Q: The target is 50S ribosomal protein L13 from Cyanidiaceae, or possibly one domain of it, and the binder is a nanobody.

Target sequence: MLINAKDEILGRLASRVVKTLLTQSVTCIEIVQANQIQVTGNKYKNKSYRRHSGRPGGMKIRYFYQIGGKRALEHAIKGMLPKGVKGRQLWRKIRIEA

Starting design: QVQLVETGGGLVQAGGSLRLSCVASGGTSNIPIMGWFRQAPGKERDFVAGIEIRSGNTYYQDSVKGRFTISRDNAKNTVYLQMNSLKPEDTAVYYCKARVIDEARGGEAVPVWGRGTLVTVSS

Backbone model:
Amino acid sequence: MLINAKDEILGRLASRVVKTLLTQSVTCIEIVQANQIQVTGNKYKNKSYRRHSGRPGGMKIRYFYQIGGKRALEHAIKGMLPKGVKGRQLWRKIRIEA
Amino acid sequence: QVQLVETGGGLVQAGGSLRLSCVASGGTSNIPIMGWFRQAPGKERDFVAGIEIRSGNTYYQDSVKGRFTISRDNAKNTVYLQMNSLKPEDTAVYYCKARVIDEARGGEAVPVWGRGTLVTVSS
Repeated sequence: MLINAKDEILGRLASRVVKTLLTQSVTCIEIVQANQIQVTGNKYKNKSYRRHSGRPGGMKIRYFYQIGGKRALEHAIKGMLPKGVKGRQLWRKIRIEA
Repeated sequence: QVQLVETGGGLVQAGGSLRLSCVASGGTSNIPIMGWFRQAPGKERDFVAGIEIRSGNTYYQDSVKGRFTISRDNAKNTVYLQMNSLKPEDTAVYYCKARVIDEARGGEAVPVWGRGTLVTVSS
């Protein structure tokens, strides 16, 4: 399944992708033009994103304007997937291209 | 391993047409998605067109809708990009991409890229 992210609203697209994975038998989902995804204006300025490097002192906080649409979409989808093995298996089916 | 080879690039005048071909080989039974990306000098690689192999559903970036057509010949494991009404801004290296299901990695969908073919559109 191929999805064009251009002009889509971040939260709405992420929810649709997760719903598709949970309700349909799909081999993979590829999302293209992810850096042209839209976010709501108020949440855009206040949304923060965290990245852990796996090393001491590695926690980083970044805002949407620093990480871009691809990373923000990855974060949103990961947060909506089931925790544990099922969520990790579903994540393997998703590929996001800028 | 799946390998992709692009052909059909070249020099063409604005308003002209080209047809790109991408032949997939080497264990091609598990390729759900193929498509085309392009990279102009000094720019990031950009999506052009894609096709879902089983459904035949096609996808295009807005700037090429109505001018470009992606298609597949299932018997030849080949994907085509018919490019009509070419513009100088279409000048780029065009890359074929396949999404391949890797059974050795638990069914993970992995990308395979071709080497690219240069398309130059002169005014």

How does this design sit on the target?

A: Every structure and outcome here is computed, and none is measured. Numbering runs sequentially along each chain, with no antibody scheme.

In the binder's CDR3, K97 and R99 form salt bridges with target E30 and E97, while E108 pairs with target R95. CDR1 rests on target M1, L2 and C28, and CDR2 hydrogen-bonds to the backbone of L2. The framework joins in, with F37 against target E97, F47 against target V32 and Q33, and D62 paired with target K6.

Q: The first trial is V100→L, at a CDR3 position with no steady target contact. What happens?

A: It ranks higher and becomes the parent sequence. L100 has no steady contact either, but binder A109 gains a backbone hydrogen bond with target R92 and packs against K93. The larger side chain may help indirectly, by adjusting how the loop sits.

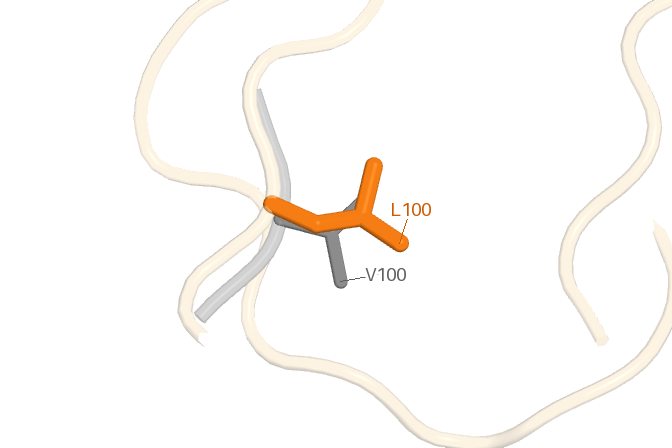
V100→L, with the old side chain gray and the new one orange; target residues, blue in close-ups, are too distant to draw here. Each close-up shows one of several predicted models, with close polar atoms joined by dashes; the description keeps to bonds found in a majority of the models.

Q: Binder R99 bridges to target E30 and E97 and lies against the like-charged R95. What does R99→F do?

A: The design ranks far lower. F99 lies against target C28, I29, E30 and R95, and binder Y59 loses its hydrogen bond to target L2. A broad, rigid ring may fit here only by shifting the rest of the interface.

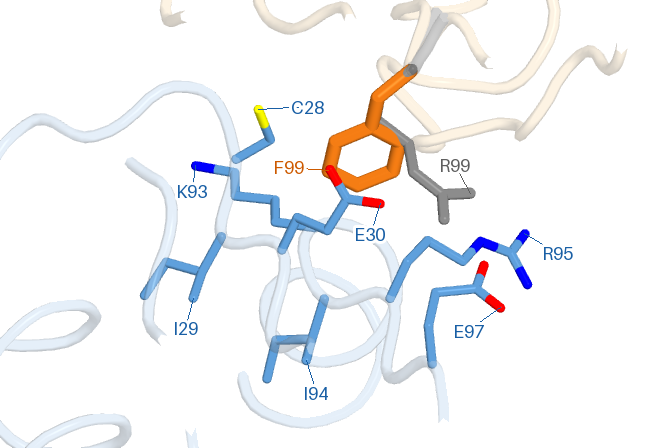
R99→F among target residues including C28, E30, R95 and E97.

Q: Binder K97 also pairs with target E30 and E97. How does K97→R fare?

A: It ranks about the same, so the parent sequence keeps lysine. Arginine makes both salt bridges, suggesting that either positive side chain suits this acidic pair.

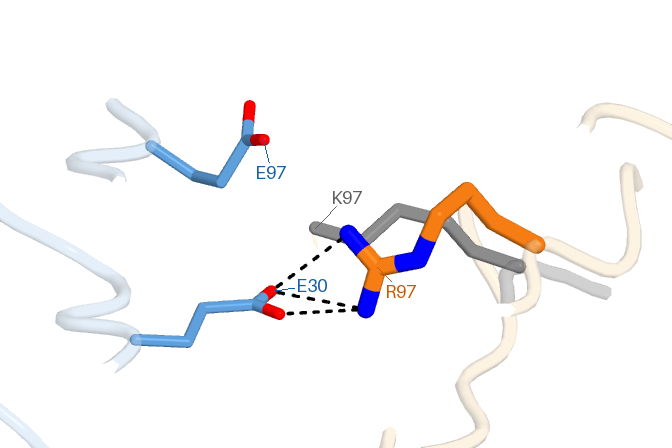
K97→R beside target E30 and E97.

Q: And K97→N, facing those same two glutamates?

A: That ranks far lower, and the binder cannot be placed with confidence. Asparagine is short and neutral, so the likely cause is the loss of a positive charge that reaches both acids.

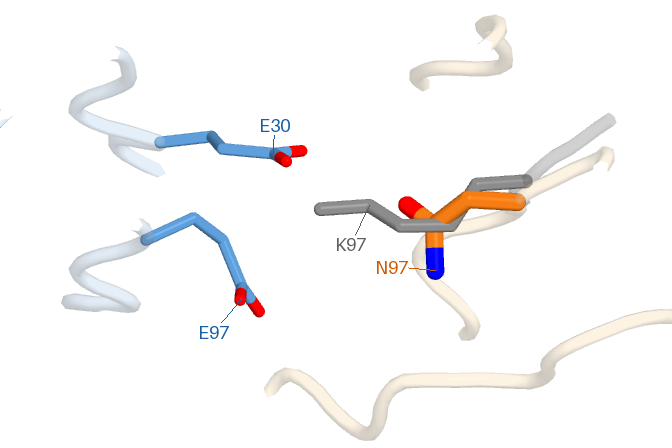
K97→N with target E30 and E97.

Q: G107 in CDR3 only grazes target R92 and K93. What comes of G107→A?

A: It ranks lower. A107 finds no steady partner, and target C28 loses its contact with binder I101 while gaining one with I33. The loop may shift a little, but the contacts give no clear explanation.

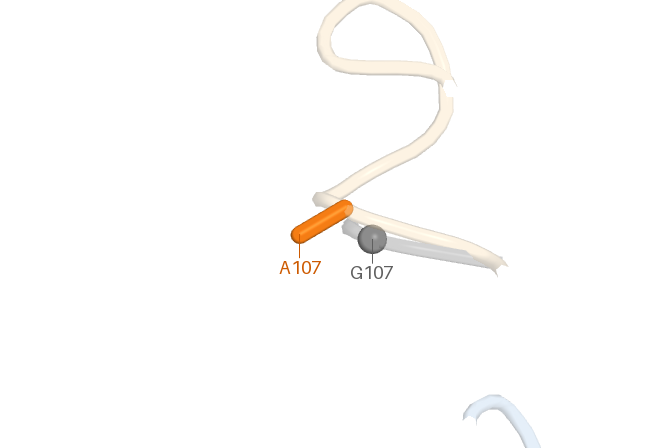
G107→A, with no target residue near enough to draw.

Q: In CDR2, G50 makes only faint contact with target L2. What about G50→E?

A: The variant ranks far lower and has no reliable pose. Glutamate probably crowds a tight space and brings a charge up against the target's nonpolar L2.

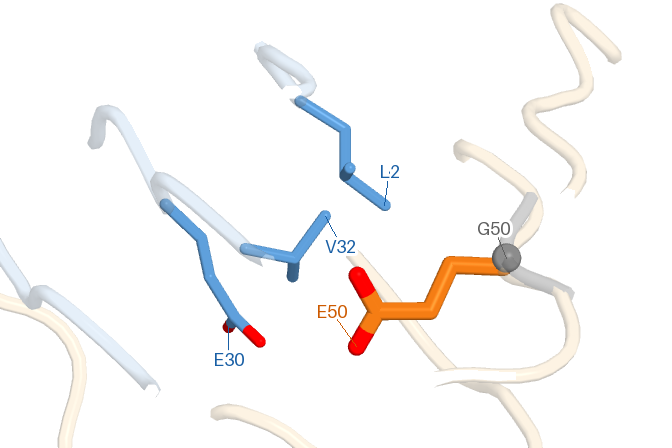
G50→E laid onto the parent sequence's pose, with target L2, E30 and V32.

Q: Binder R105 just brushes target R92 in the parent sequence. Where does R105→D rank?

A: Far lower, with the binder's placement uncertain. So light a contact does not explain this, though reversing the charge might disturb CDR3, which already carries several acidic residues.

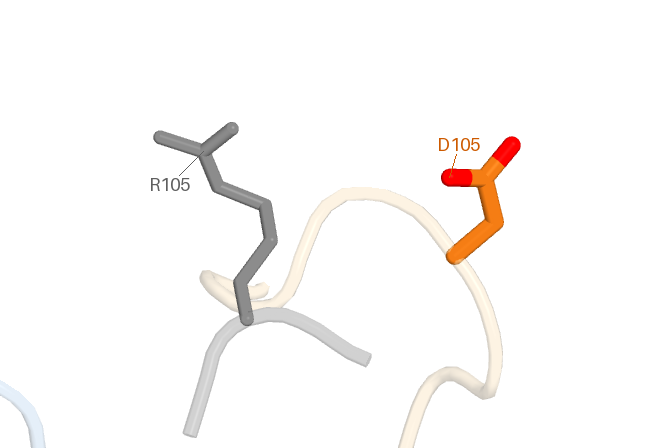
R105→D overlaid on the parent sequence's pose, with no target residue in drawing range.

Q: Binder E52 rests on target M1 and hydrogen-bonds to the backbone of L2. What follows from E52→P?

A: This trial ranks lower. P52 makes no steady contact, and binder Y59 trades its hydrogen bond to target L2 for packing against I3 and N4. Proline's side chain cannot hydrogen-bond, and losing both links to the L2 backbone is the likely cost.

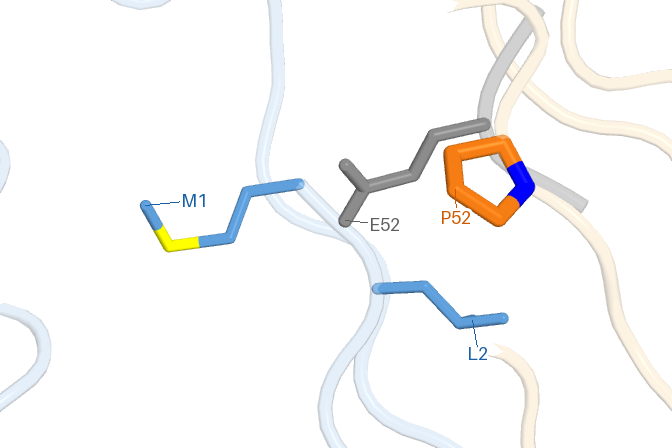
E52→P next to target M1 and L2.

Q: What if the same contact with target M1 and L2 is changed by E52→W?

A: It ranks far lower, and no dependable pose emerges. The large ring may be too bulky to sit where glutamate reaches the target backbone.

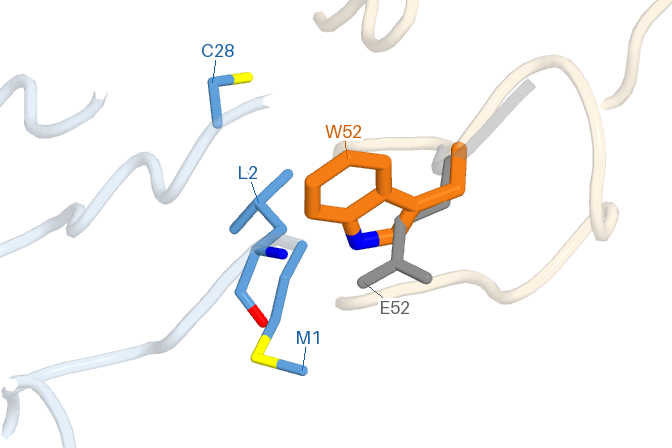
E52→W laid onto the parent sequence's pose, with target M1, L2 and C28.

Q: Back at binder R99, among target E30, R95 and E97, how does R99→W do?

A: It ranks far lower, with no trustworthy placement. Together with phenylalanine, this suggests that the site handles bulky aromatic rings poorly.

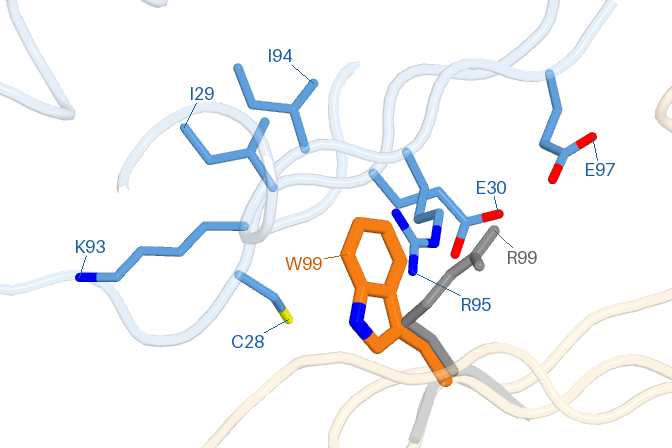
R99→W among target residues including C28, E30, R95 and E97.

Q: Binder E108 leans on target R92 and forms a salt bridge with R95. What is the effect of E108→Y?

A: The design ranks lower. Tyrosine still meets R92, but the salt bridge goes, as does binder A109's contact with target K93. This basic patch seems to prefer an acid at that position.

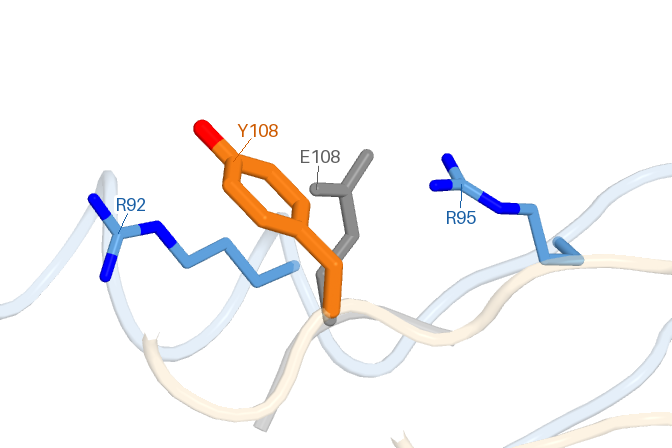
E108→Y with target R92 and R95.

Q: What about G50→S, at the binder glycine that skims target L2?

A: It ranks far lower, and the pose is uncertain. Serine is small and neutral, so charge alone cannot explain this position. There may be no room for a side chain, or the backbone may need glycine's flexibility.

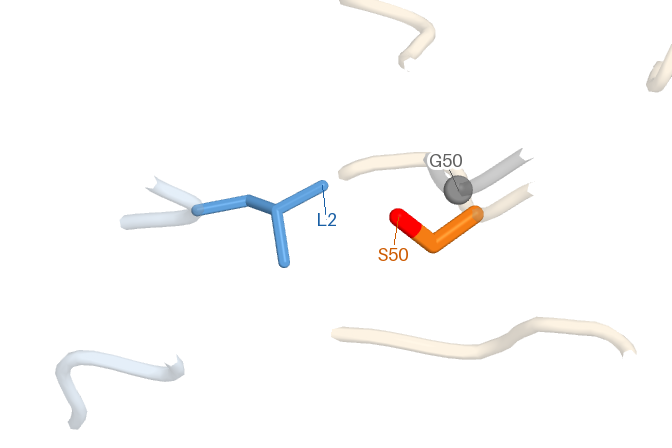
G50→S near target L2.

Q: P32 in CDR1 sits against target C28. How does P32→N compare?

A: It ranks far below the parent sequence and gives no convincing pose. Proline probably both shapes CDR1 and offers C28 a nonpolar surface, roles that a flexible, polar asparagine would fill poorly.

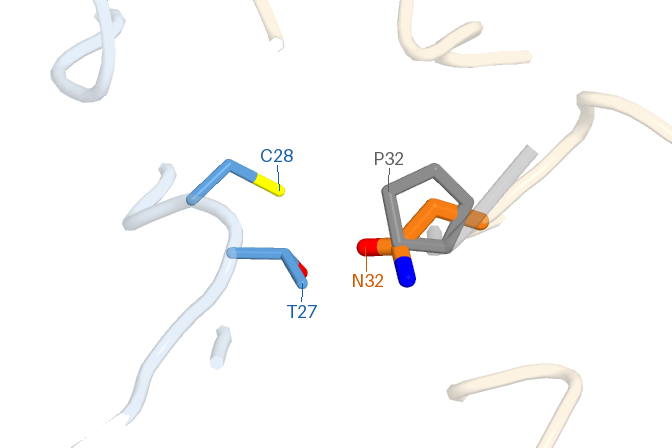
P32→N beside target T27 and C28.

Q: Binder Y59 packs against target L2 and hydrogen-bonds to its backbone. What happens with Y59→H?

A: This ranks higher, and the parent sequence now carries V100→L + Y59→H. Histidine keeps both interactions. Its smaller ring may make them with better geometry, though the contacts alone do not explain the gain.

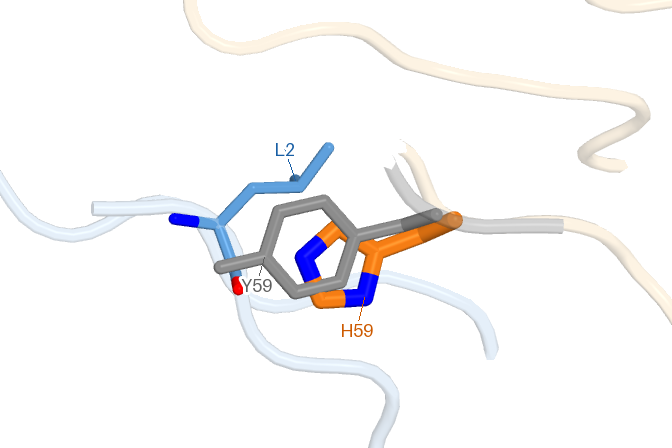
Y59→H with target L2.

Q: The backbone of binder A109 hydrogen-bonds with target R92 and R95. What does A109→D bring?

A: It ranks far lower. D109 touches R95, but both hydrogen bonds vanish. Binder E108 and R99 lose their salt bridges to target R95 and E97 respectively, and binder R105 loses a backbone hydrogen bond to target R92. Despite the positive charges nearby, aspartate appears to push the loop out of position.

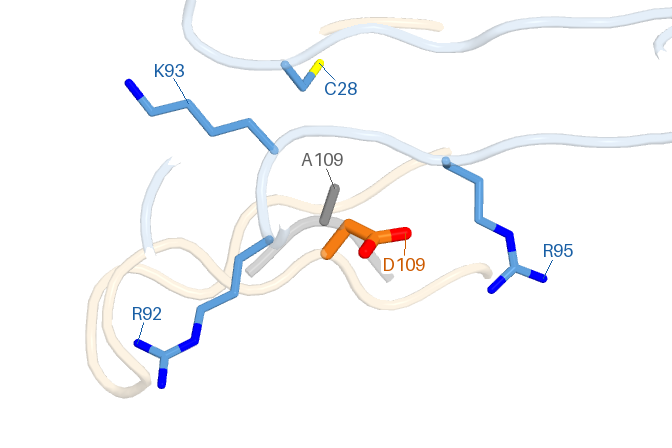
A109→D with target C28, R92, K93 and R95.

Q: And G50→K, where the binder lightly meets target L2?

A: Lysine ranks far lower, without a reliable placement. Acidic, neutral and basic replacements all fare alike, which points to a need for glycine itself.

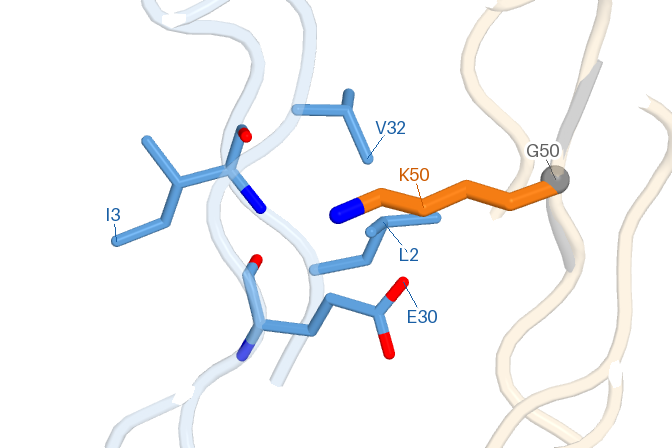
G50→K overlaid on the parent sequence's pose, with target L2, I3, E30 and V32.

Q: Binder G107 now has only a glancing contact with target R92. How does G107→D turn out?

A: It ranks about level and is not carried forward. D107 grazes target R92 and K93 without forming a salt bridge, and binder I33 gains contact with target M1. Glycine is evidently not essential here; the basic surroundings may offset whatever cost alanine incurs.

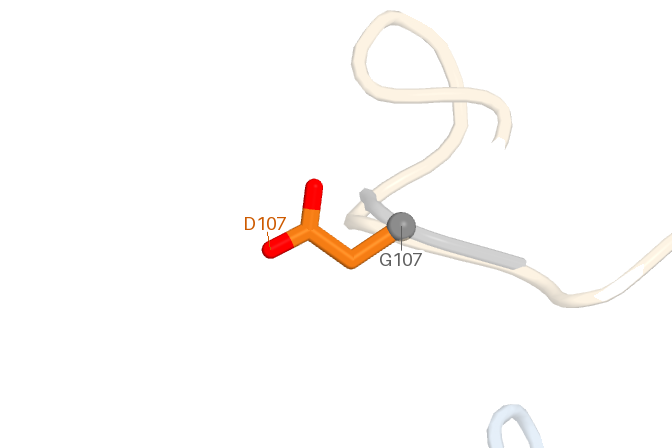
G107→D, with no target residue close enough to show.

Q: Binder R99 still pairs with target E30 and E97, close to R95. What about R99→L?

A: It ranks higher and joins the parent sequence. Leucine gives up both salt bridges and packs against target C28, E30 and R95, while binder I33 gains contact with E30. It plausibly removes the repulsion with R95 without the bulk of an aromatic ring, leaving binder K97 to satisfy the two acids.

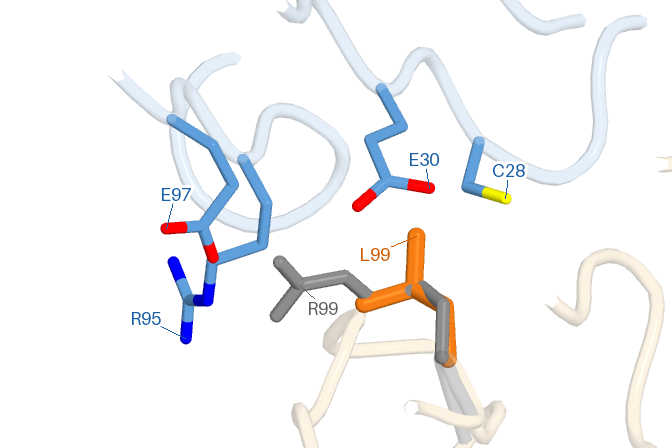
R99→L among target C28, E30, R95 and E97.

Q: P111 in CDR3 scarcely reaches target R95. Where does P111→S land?

A: Its rank is about unchanged, so proline stays. Serine only skims target R95 and E97, suggesting that this position contributes little directly.

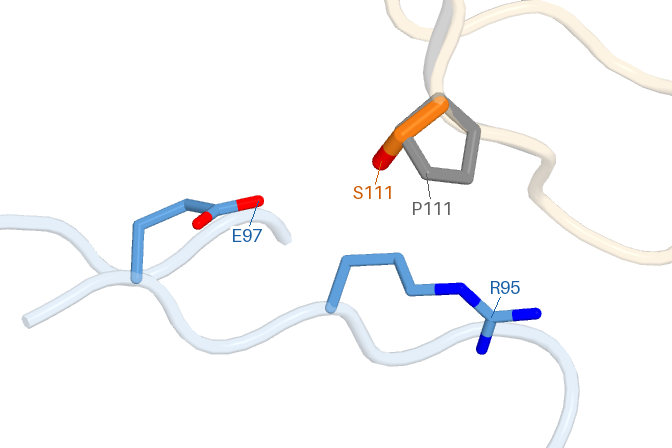
P111→S near target R95 and E97.

Q: Which design is best overall?

A: The one with V100→L + Y59→H + R99→L. It ranks far higher than the start and has a confidently predicted interface, though whether it really binds is unknown.

Final design: QVQLVETGGGLVQAGGSLRLSCVASGGTSNIPIMGWFRQAPGKERDFVAGIEIRSGNTHYQDSVKGRFTISRDNAKNTVYLQMNSLKPEDTAVYYCKALLIDEARGGEAVPVWGRGTLVTVSS

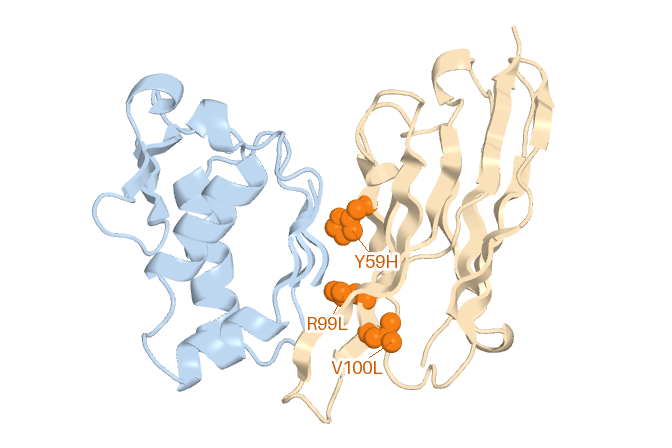
The whole final complex, with the target pale blue, the binder pale orange and the side chains that differ from the start as orange spheres.

Q: What does this target want from a binder?

A: The predictions favor a long, positive side chain at binder position 97, lysine or arginine, facing target E30 and E97. At binder 99, close to target R95, they prefer leucine to a second positive charge and strongly disfavor the aromatic rings tried. Leucine is also preferred to valine at 100, apparently for loop shape.

Along the target's basic stretch of R92, K93 and R95, they favor binder E108 for its salt bridge and a small A109 whose backbone can hydrogen-bond. Around target M1 and L2, they favor side chains that reach the L2 backbone, binder E52 and H59, with glycine kept at 50. Binder P32 suits target C28. Binder I33, F37, F47 and I101 supply further packing, though no trial tests them.

In the binder, the predictions argue against a side chain at 50, proline or tryptophan at 52, asparagine at 32 or 97, alanine at 107, tyrosine at 108 and aspartate at 105 or 109. An opposite charge appears to help only where it fits without disturbing the neighboring contacts.